User: The target is a HicB family antitoxin from a type II toxin-antitoxin system of an uncultured Megasphaera species.

Target sequence: MKYAMQYVYPALFAQKKEGGYAIEFPDFPWLHAKGKTWTTAFAAAEEALNRWLWHAEEEGKALPRPTNPAALTPAADAFISLIKADTWEYRKKHDTRTIDRMITLPKWLDTMGQERAINYSMLLQSTLMEMFHHNH

Starting nanobody: QVQLQESGGGLVQAGGSLRLSCAASGSISRIIYMGWYRQAPGKQRELVAAIFSSGSALYANSVKGRFTISRDNAANTVYLQMNSLKPEDTAVYYCNVQVEVDEYEAPEYWGQGTQVTVSS

A model of the two together, with the target as the first chain:
């Protein structure tokens, strides 16, 4: 299954009586976040959304279509904000897993690469990241 | 398993009021979302109102100011107070409940639906 890896979903920011904000996602009611300020609440919402979407991508789960916030009105003590997730960037920061792969290349090309002290692993990673980032 | 008991639908004149109820029973250790959806003939099911475990609520713009969602946590029951009803509110109304299993998902359960008909 191919995923966009960039997503936007609405989140409800409810002001708490004791101060701060509780965050609910209409499309992901099990996701919860909170923060004392707009900045920390927004950051917590981003983290919760990215973490769940990364998990969903790894598990091959179907993603819900984002609720249209223009058709909704929150109760008086809350507002809707859009939260962006970027699971490509989230993986770059948080997914430290590696694997080993055997590669085969022409001897003459290997000779040229060794003369230039090419790190084949880093070259492969950079090339794959550029290739997939363009499509992202 | 979760069972939902819906009630409160019926026929009402425009401008009138109805109150829908949906009681959840069974394996309901933690209900995190309760909502009302409606489907008119020939249309897709749409969200009417939802209330989260935090007590926060959302409404469709078409019902803002006329409908109020509330929940009784002790009874695991959600209510929809519908005031100033219009003929365009005519639809089958469905209760939806989501019960948290873990941090990654909450299975949803649907009621059988209750008909609301608003005559002009």
């Amino acid at each position: 299954m191919k995923y966009a890896m960039q997503y936007v979903y609405p989140a409800l920011f409810a002001q708490k009586k004791e101060g701060g904000y509780a965050i609910e996602f209409p499309d992901f009611p099990w996701l919860h976040a909170k923060g004392k300020t707009w900045t920390t609440a927004f950051a917590a919402a981003e983290e919760a959304l990215n973490r769940w979407l990364w998990h969903a991508e790894e598990e091959g789960k179907a993603l819900p279509r984002p609720t249209n916030p223009a058709a909704l009105t929150p109760a008086a003590d809350a507002f809707i904000s859009l939260i962006k997730a970027d699971t490509w960037e989230y993986r770059k920061k948080h997914d430290t897993r590696t694997i080993d792969r055997m590669i085969t290349l022409p001897k003459w090309l290997d000779t040229m690469g060794q003369e230039r002290a090419i790190n084949y692993s880093m070259l492969l990673q950079s090339t794959l990241m550029e290739m997939f980032h363009h499509n992202h | 398993q979760v069972q939902l008991q819906e009630s409160g639908g019926g026929l009402v004149q425009a401008g009138g009021s109805l109150r829908l109820s949906c009681a959840a029973s069974g394996s309901i250790s933690r209900i995190i979302y309760m909502g009302w959806y409606r489907q008119a003939p020939g249309k897709q099911r749409e969200l009417v109102a939802a209330i989260f475990s935090s007590g926060s609520a959302l409404y469709a713009n078409s019902v803002k100011g006329r409908f109020t969602i509330s929940r009784d946590n002790a009874a695991n029951t959600v209510y929809l107070q519908m005031n100033s009803l219009k003929p365009e509110d005519t639809a089958v109304y469905y209760c939806n409940v989501q019960v948290e299993v873990d941090e990654y998902e909450a299975p949803e359960y649907w009621g059988q639906g209750t008909q609301v008909t608003v005559s002009s």

How does this binder sit on the target?

Model: Its CDR2 lies along a target strand, with binder A57 and Y59 (numbered sequentially along the chain) making backbone hydrogen bonds to target A75 and T73. Binder F52 and L58 cover target L12 and P26, while binder S54 hydrogen-bonds to target E24. CDR1 and CDR3 meet the target's P29 and W30 loop, and CDR3 also reaches the helix bearing target R51, W52 and H55. All structures and binding effects here are computed, and would need experiments to confirm them.

User: Suppose Y33→G/A57→I/L58→F is introduced into the binder. What happens?

Model: Predicted binding weakens greatly, so the starting design remains the incumbent. The mutations remove a ring from target P29 and add bulk near target A75 and L12. This candidate cannot be placed reliably, and no single mutation can be blamed.

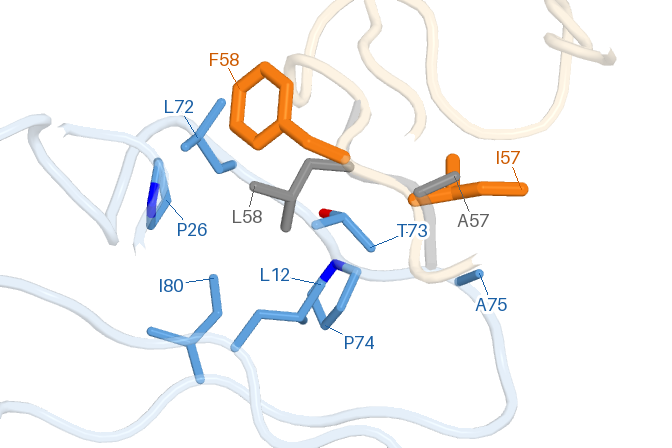
L58→F/A57→I overlaid on the earlier pose near target L12, P26 and A75, with old side chains gray, new ones orange and target residues blue. Each close-up shows one of several predicted models, with close polar atoms joined by dashes; the text counts only contacts that most of the models share.

User: Characterise the binding outcome of F52→W/S54→Y.

Model: Essentially unchanged predicted binding, and the incumbent stays. The tryptophan keeps target E24 and P26 but loses L12, F25 and P29. The tyrosine trades a hydrogen bond for packing against target A14, A22 and E24, so gains may offset losses.

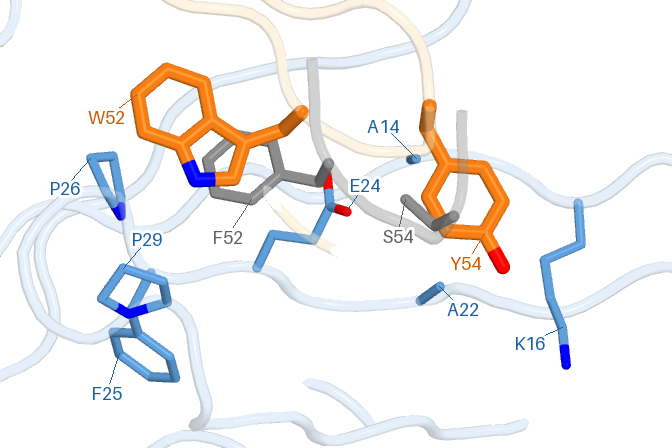
F52→W/S54→Y beside target A14, A22, E24 and P26.

User: What's the verdict on Q98→N?

Model: Neutral in the prediction, so it is not kept. The shorter CDR3 amide still rests against target P29, suggesting that glutamine's extra reach is unnecessary.

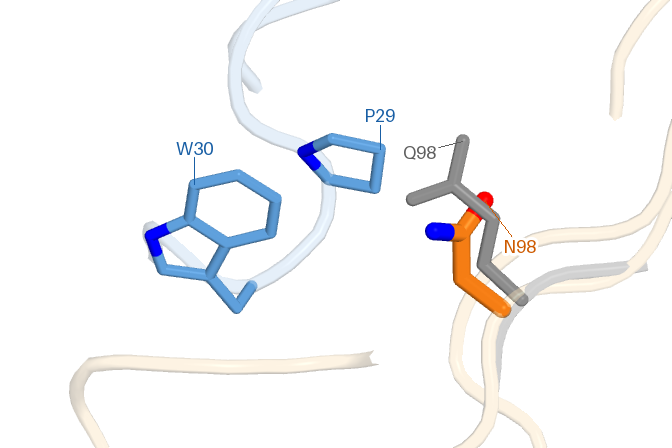
Q98→N beside target P29 and W30.

User: Is binding lost with I32→M/Y59→A?

Model: No, it is predicted to be preserved, and the incumbent stands. In CDR1, methionine contacts target W30 and H32 instead of P29 and W30. Alanine retains the bond to target T73, which uses backbone atoms and needs no ring.

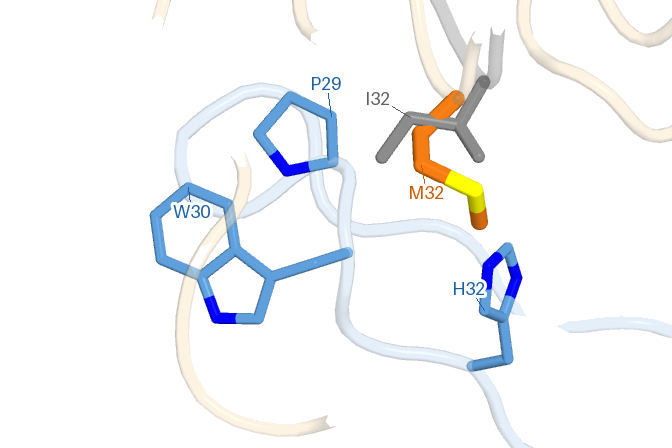
I32→M with target P29, W30 and H32.

User: Is F52→P/A57→P/D102→E deleterious to binding?

Model: Yes, severely so in the prediction, and it is discarded. No dependable pose emerges. Proline removes binder F52's aromatic surface and constrains the backbone where binder A57 pairs with target A75, either of which could hurt. Binder D102 only grazes target W30 to begin with.

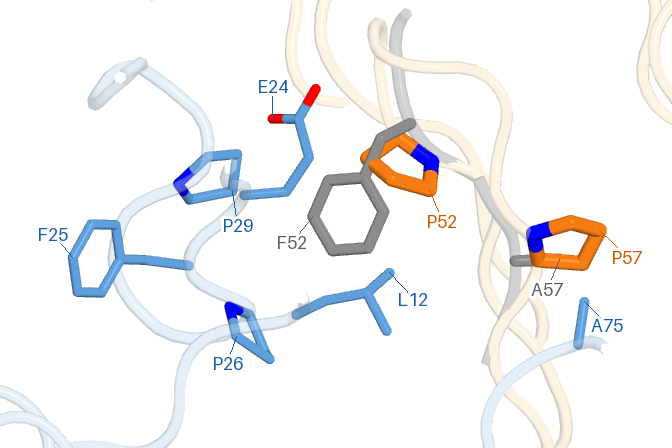
F52→P/A57→P overlaid on the earlier pose near target L12, P26 and A75.

User: Suppose the binder carries L58→F/E100→K/Y104→W. What happens to binding?

Model: It is predicted to improve, making this candidate the incumbent. In CDR3, tryptophan keeps tyrosine's backbone bonds to target W30 and W52, and extends its packing from target W52 and H55 to R51. Lysine hydrogen-bonds to target H32, which glutamate hardly reaches. Binder position 58 moves from the patch around target L12 and P26 to T67, A71 and L72. A broader ring plausibly suits the helix, but the three mutations share the credit.

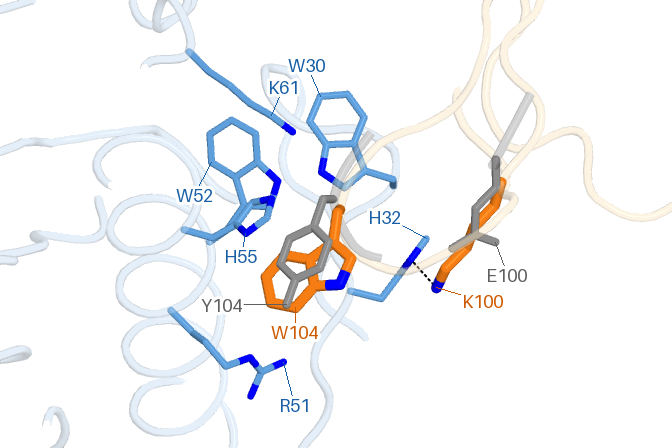
Y104→W/E100→K with target W30, H32, R51, W52 and H55.

User: How would you characterise F58→V/W104→H?

Model: Impaired predicted binding, so neither mutation is kept. Valine holds only target L72, histidine finds no lasting contact, and the salt bridge from binder E103 to target R51 disappears. The smaller side chains probably bury too little surface.

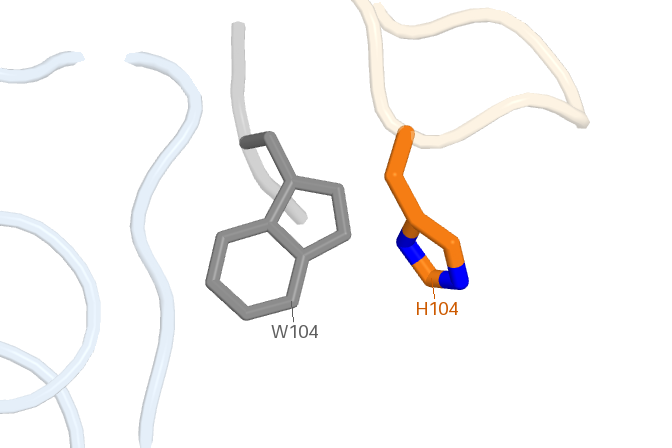
W104→H, with the old binder overlaid on the new pose.

User: What's the verdict on Y33→L/S56→T?

Model: Favourable: computed binding improves, and this becomes the incumbent. Leucine lies against target P29 as tyrosine does. In CDR2, threonine keeps target L12 but gives up serine's contacts with target P74 and A75. Meanwhile, binder A57 regains its backbone bond to target A75, and binder F52 exchanges target P26 for E24 and P29. CDR2 may sit better, though neither mutation is isolated.

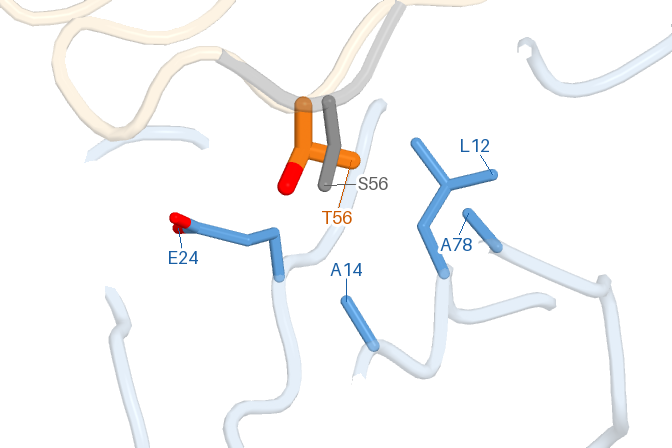
S56→T near target L12, A14 and E24, with the old binder overlaid on the new pose.

User: Is binding lost with E105→G?

Model: Yes, predicted binding declines sharply, so glutamate stays. Either residue merely brushes target W30, so local contacts do not explain it. Glycine might loosen CDR3; farther away, binder F58 loses target P26 and binder N61 loses a backbone bond to target A71.

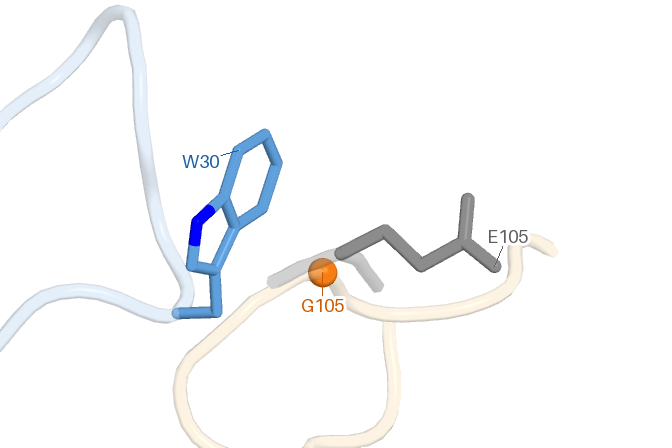
E105→G beside target W30.

User: Is F52→I/Q98→H/A106→G deleterious?

Model: Yes, it is predicted to be highly deleterious and is dropped. In the incumbent, binder F52 and Q98 both touch target P29, and binder A106 touches target W30. Altering all three may undermine the hold on that loop, but the new pose is too uncertain to tell.

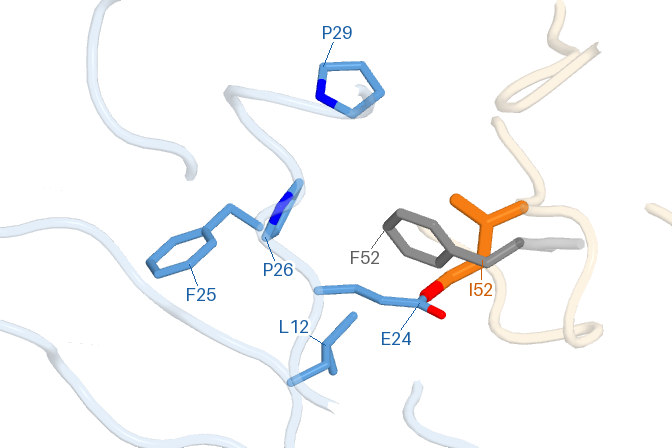
F52→I with target L12, E24, F25, P26 and P29.

User: Suppose S54→L is introduced. What follows?

Model: Binding is expected to weaken greatly, so serine stays. Leucine cannot replace its hydrogen bond to target E24 and would put a greasy group beside a charge. Tyrosine is tolerated here alongside F52→W, so losing that bond may be only part of the problem. There is no trustworthy pose to settle it.

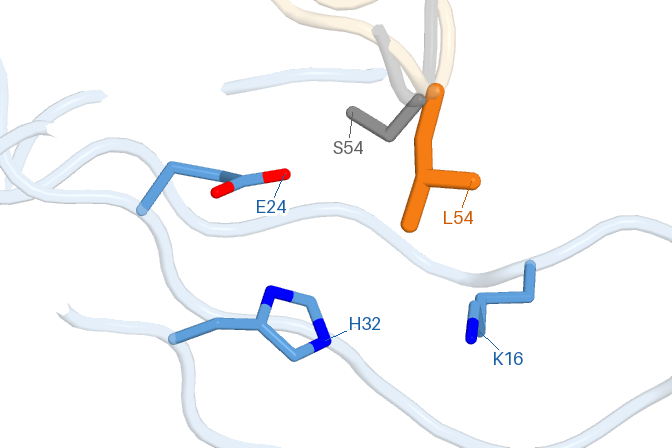
S54→L overlaid on the earlier pose near target K16, E24 and H32.

User: Characterise the outcome of A57→L/Q98→Y.

Model: Heavily impaired binding in the prediction, leaving the incumbent in place. Tyrosine still meets target P29, but the binder shifts, and its residue 57 pairs with target T73 instead of A75. Added bulk may push the paired backbones out of register.

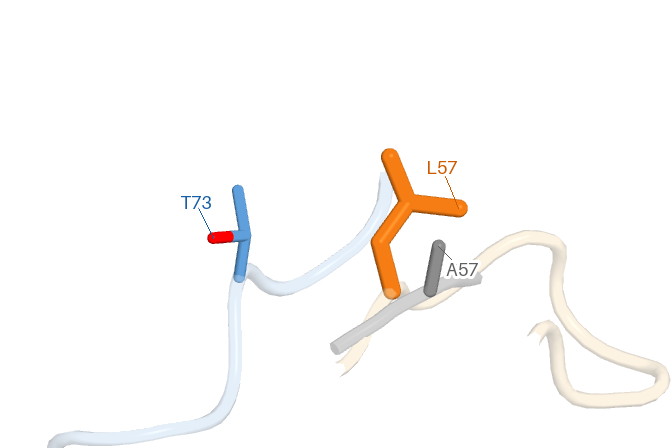
A57→L near target T73, with the old binder overlaid on the new pose.

User: And the verdict on I32→V?

Model: Favourable: modelled binding improves, and valine joins the incumbent. One carbon smaller, it keeps target P29 and releases W30. Binder F52 gains target F25, and binder T56 gains a hydrogen bond to target K16, so trimming CDR1 may let CDR2 settle closer.

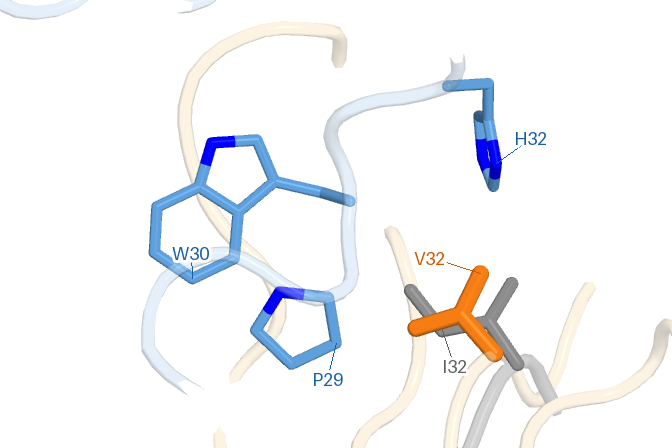
I32→V with target P29, W30 and H32.

User: Is binding lost with Q98→N on this background?

Model: No, predicted binding is preserved, with no clear gain, so glutamine stays. Once again, either amide reaches target P29.

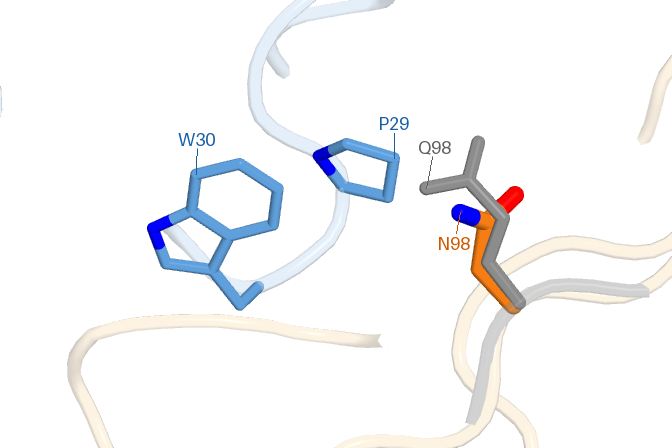
Q98→N next to target P29 and W30.

User: Is L33→G/F58→L deleterious to binding?

Model: Yes, the computed loss is large, and the incumbent holds. Glycine gives up the contact with target P29, while binder residue 58 slides from target L12 and P26 toward T67 and A71. In the shifted pose, binder F52 also loses target E24, F25 and P29. Both original side chains may help position CDR2.

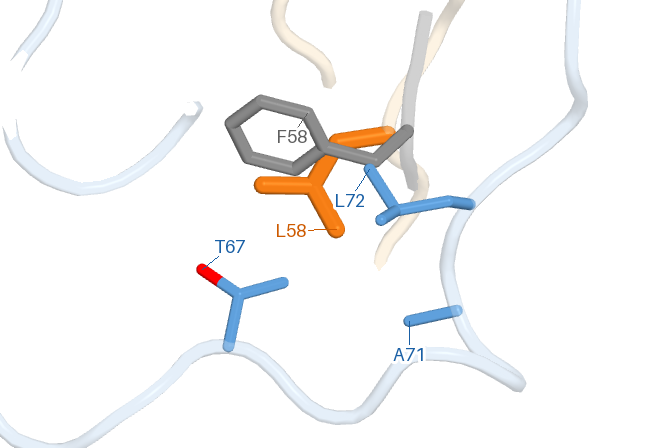
F58→L near target T67, A71 and L72, with the old binder overlaid on the new pose.

User: Suppose F58→W/Y59→N is introduced. What happens to binding?

Model: It is predicted to weaken greatly, and the candidate is set aside. The binder shifts, with tryptophan lying on target A71 and L72, away from L12 and P26. Asparagine loses tyrosine's backbone bond to target T73 and its packing against A75. Since alanine is tolerated at binder position 59 in an earlier pair, losing that ring alone seems an incomplete explanation.

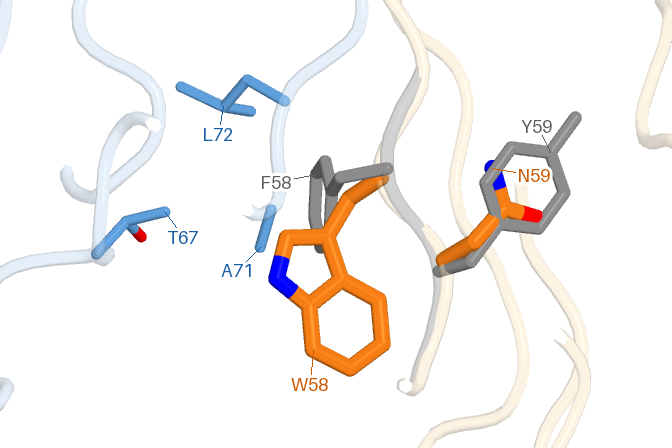
F58→W/Y59→N near target T67, A71 and L72, with the old binder overlaid on the new pose.

User: Which design is best overall?

Model: The one carrying I32→V/Y33→L/S56→T/L58→F/E100→K/Y104→W. It has a confidently modelled interface and is predicted to bind far better than the start.

Final sequence: QVQLQESGGGLVQAGGSLRLSCAASGSISRIVLMGWYRQAPGKQRELVAAIFSSGTAFYANSVKGRFTISRDNAANTVYLQMNSLKPEDTAVYYCNVQVKVDEWEAPEYWGQGTQVTVSS

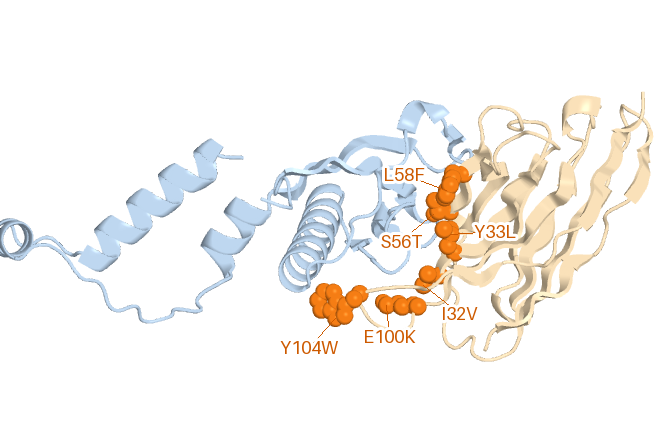
The whole final complex, with the target pale blue, the binder pale orange and the mutated side chains as orange spheres.

User: What does this target want from a binder?

Model: The predictions favor aromatic rings at binder positions 52 and 58, both phenylalanine in the best design, over the largely nonpolar surface around target L12, F25 and P26. They also favor backbone pairing with target T73 and A75, with a small alanine at binder 57. Compact hydroxyl side chains at binder 54 and 56 suit the charged target E24 and K16.

Around target P29, they favor modest aliphatic residues at binder 32 and 33. In CDR3, the preferred combination sets binder K100 against target W30, binder E103 against target R51, and a broad ring at binder 104 along the helix. Among the retained mutations, only I32→V shows its predicted benefit alone.

The predictions argue against leucine at binder 54 and glycine at 105. Less certainly, because these come in combinations, they also disfavor glycine at binder 33, bulky residues or proline at 57, removing the ring at 52 or 58, tryptophan at 58 and histidine at 104.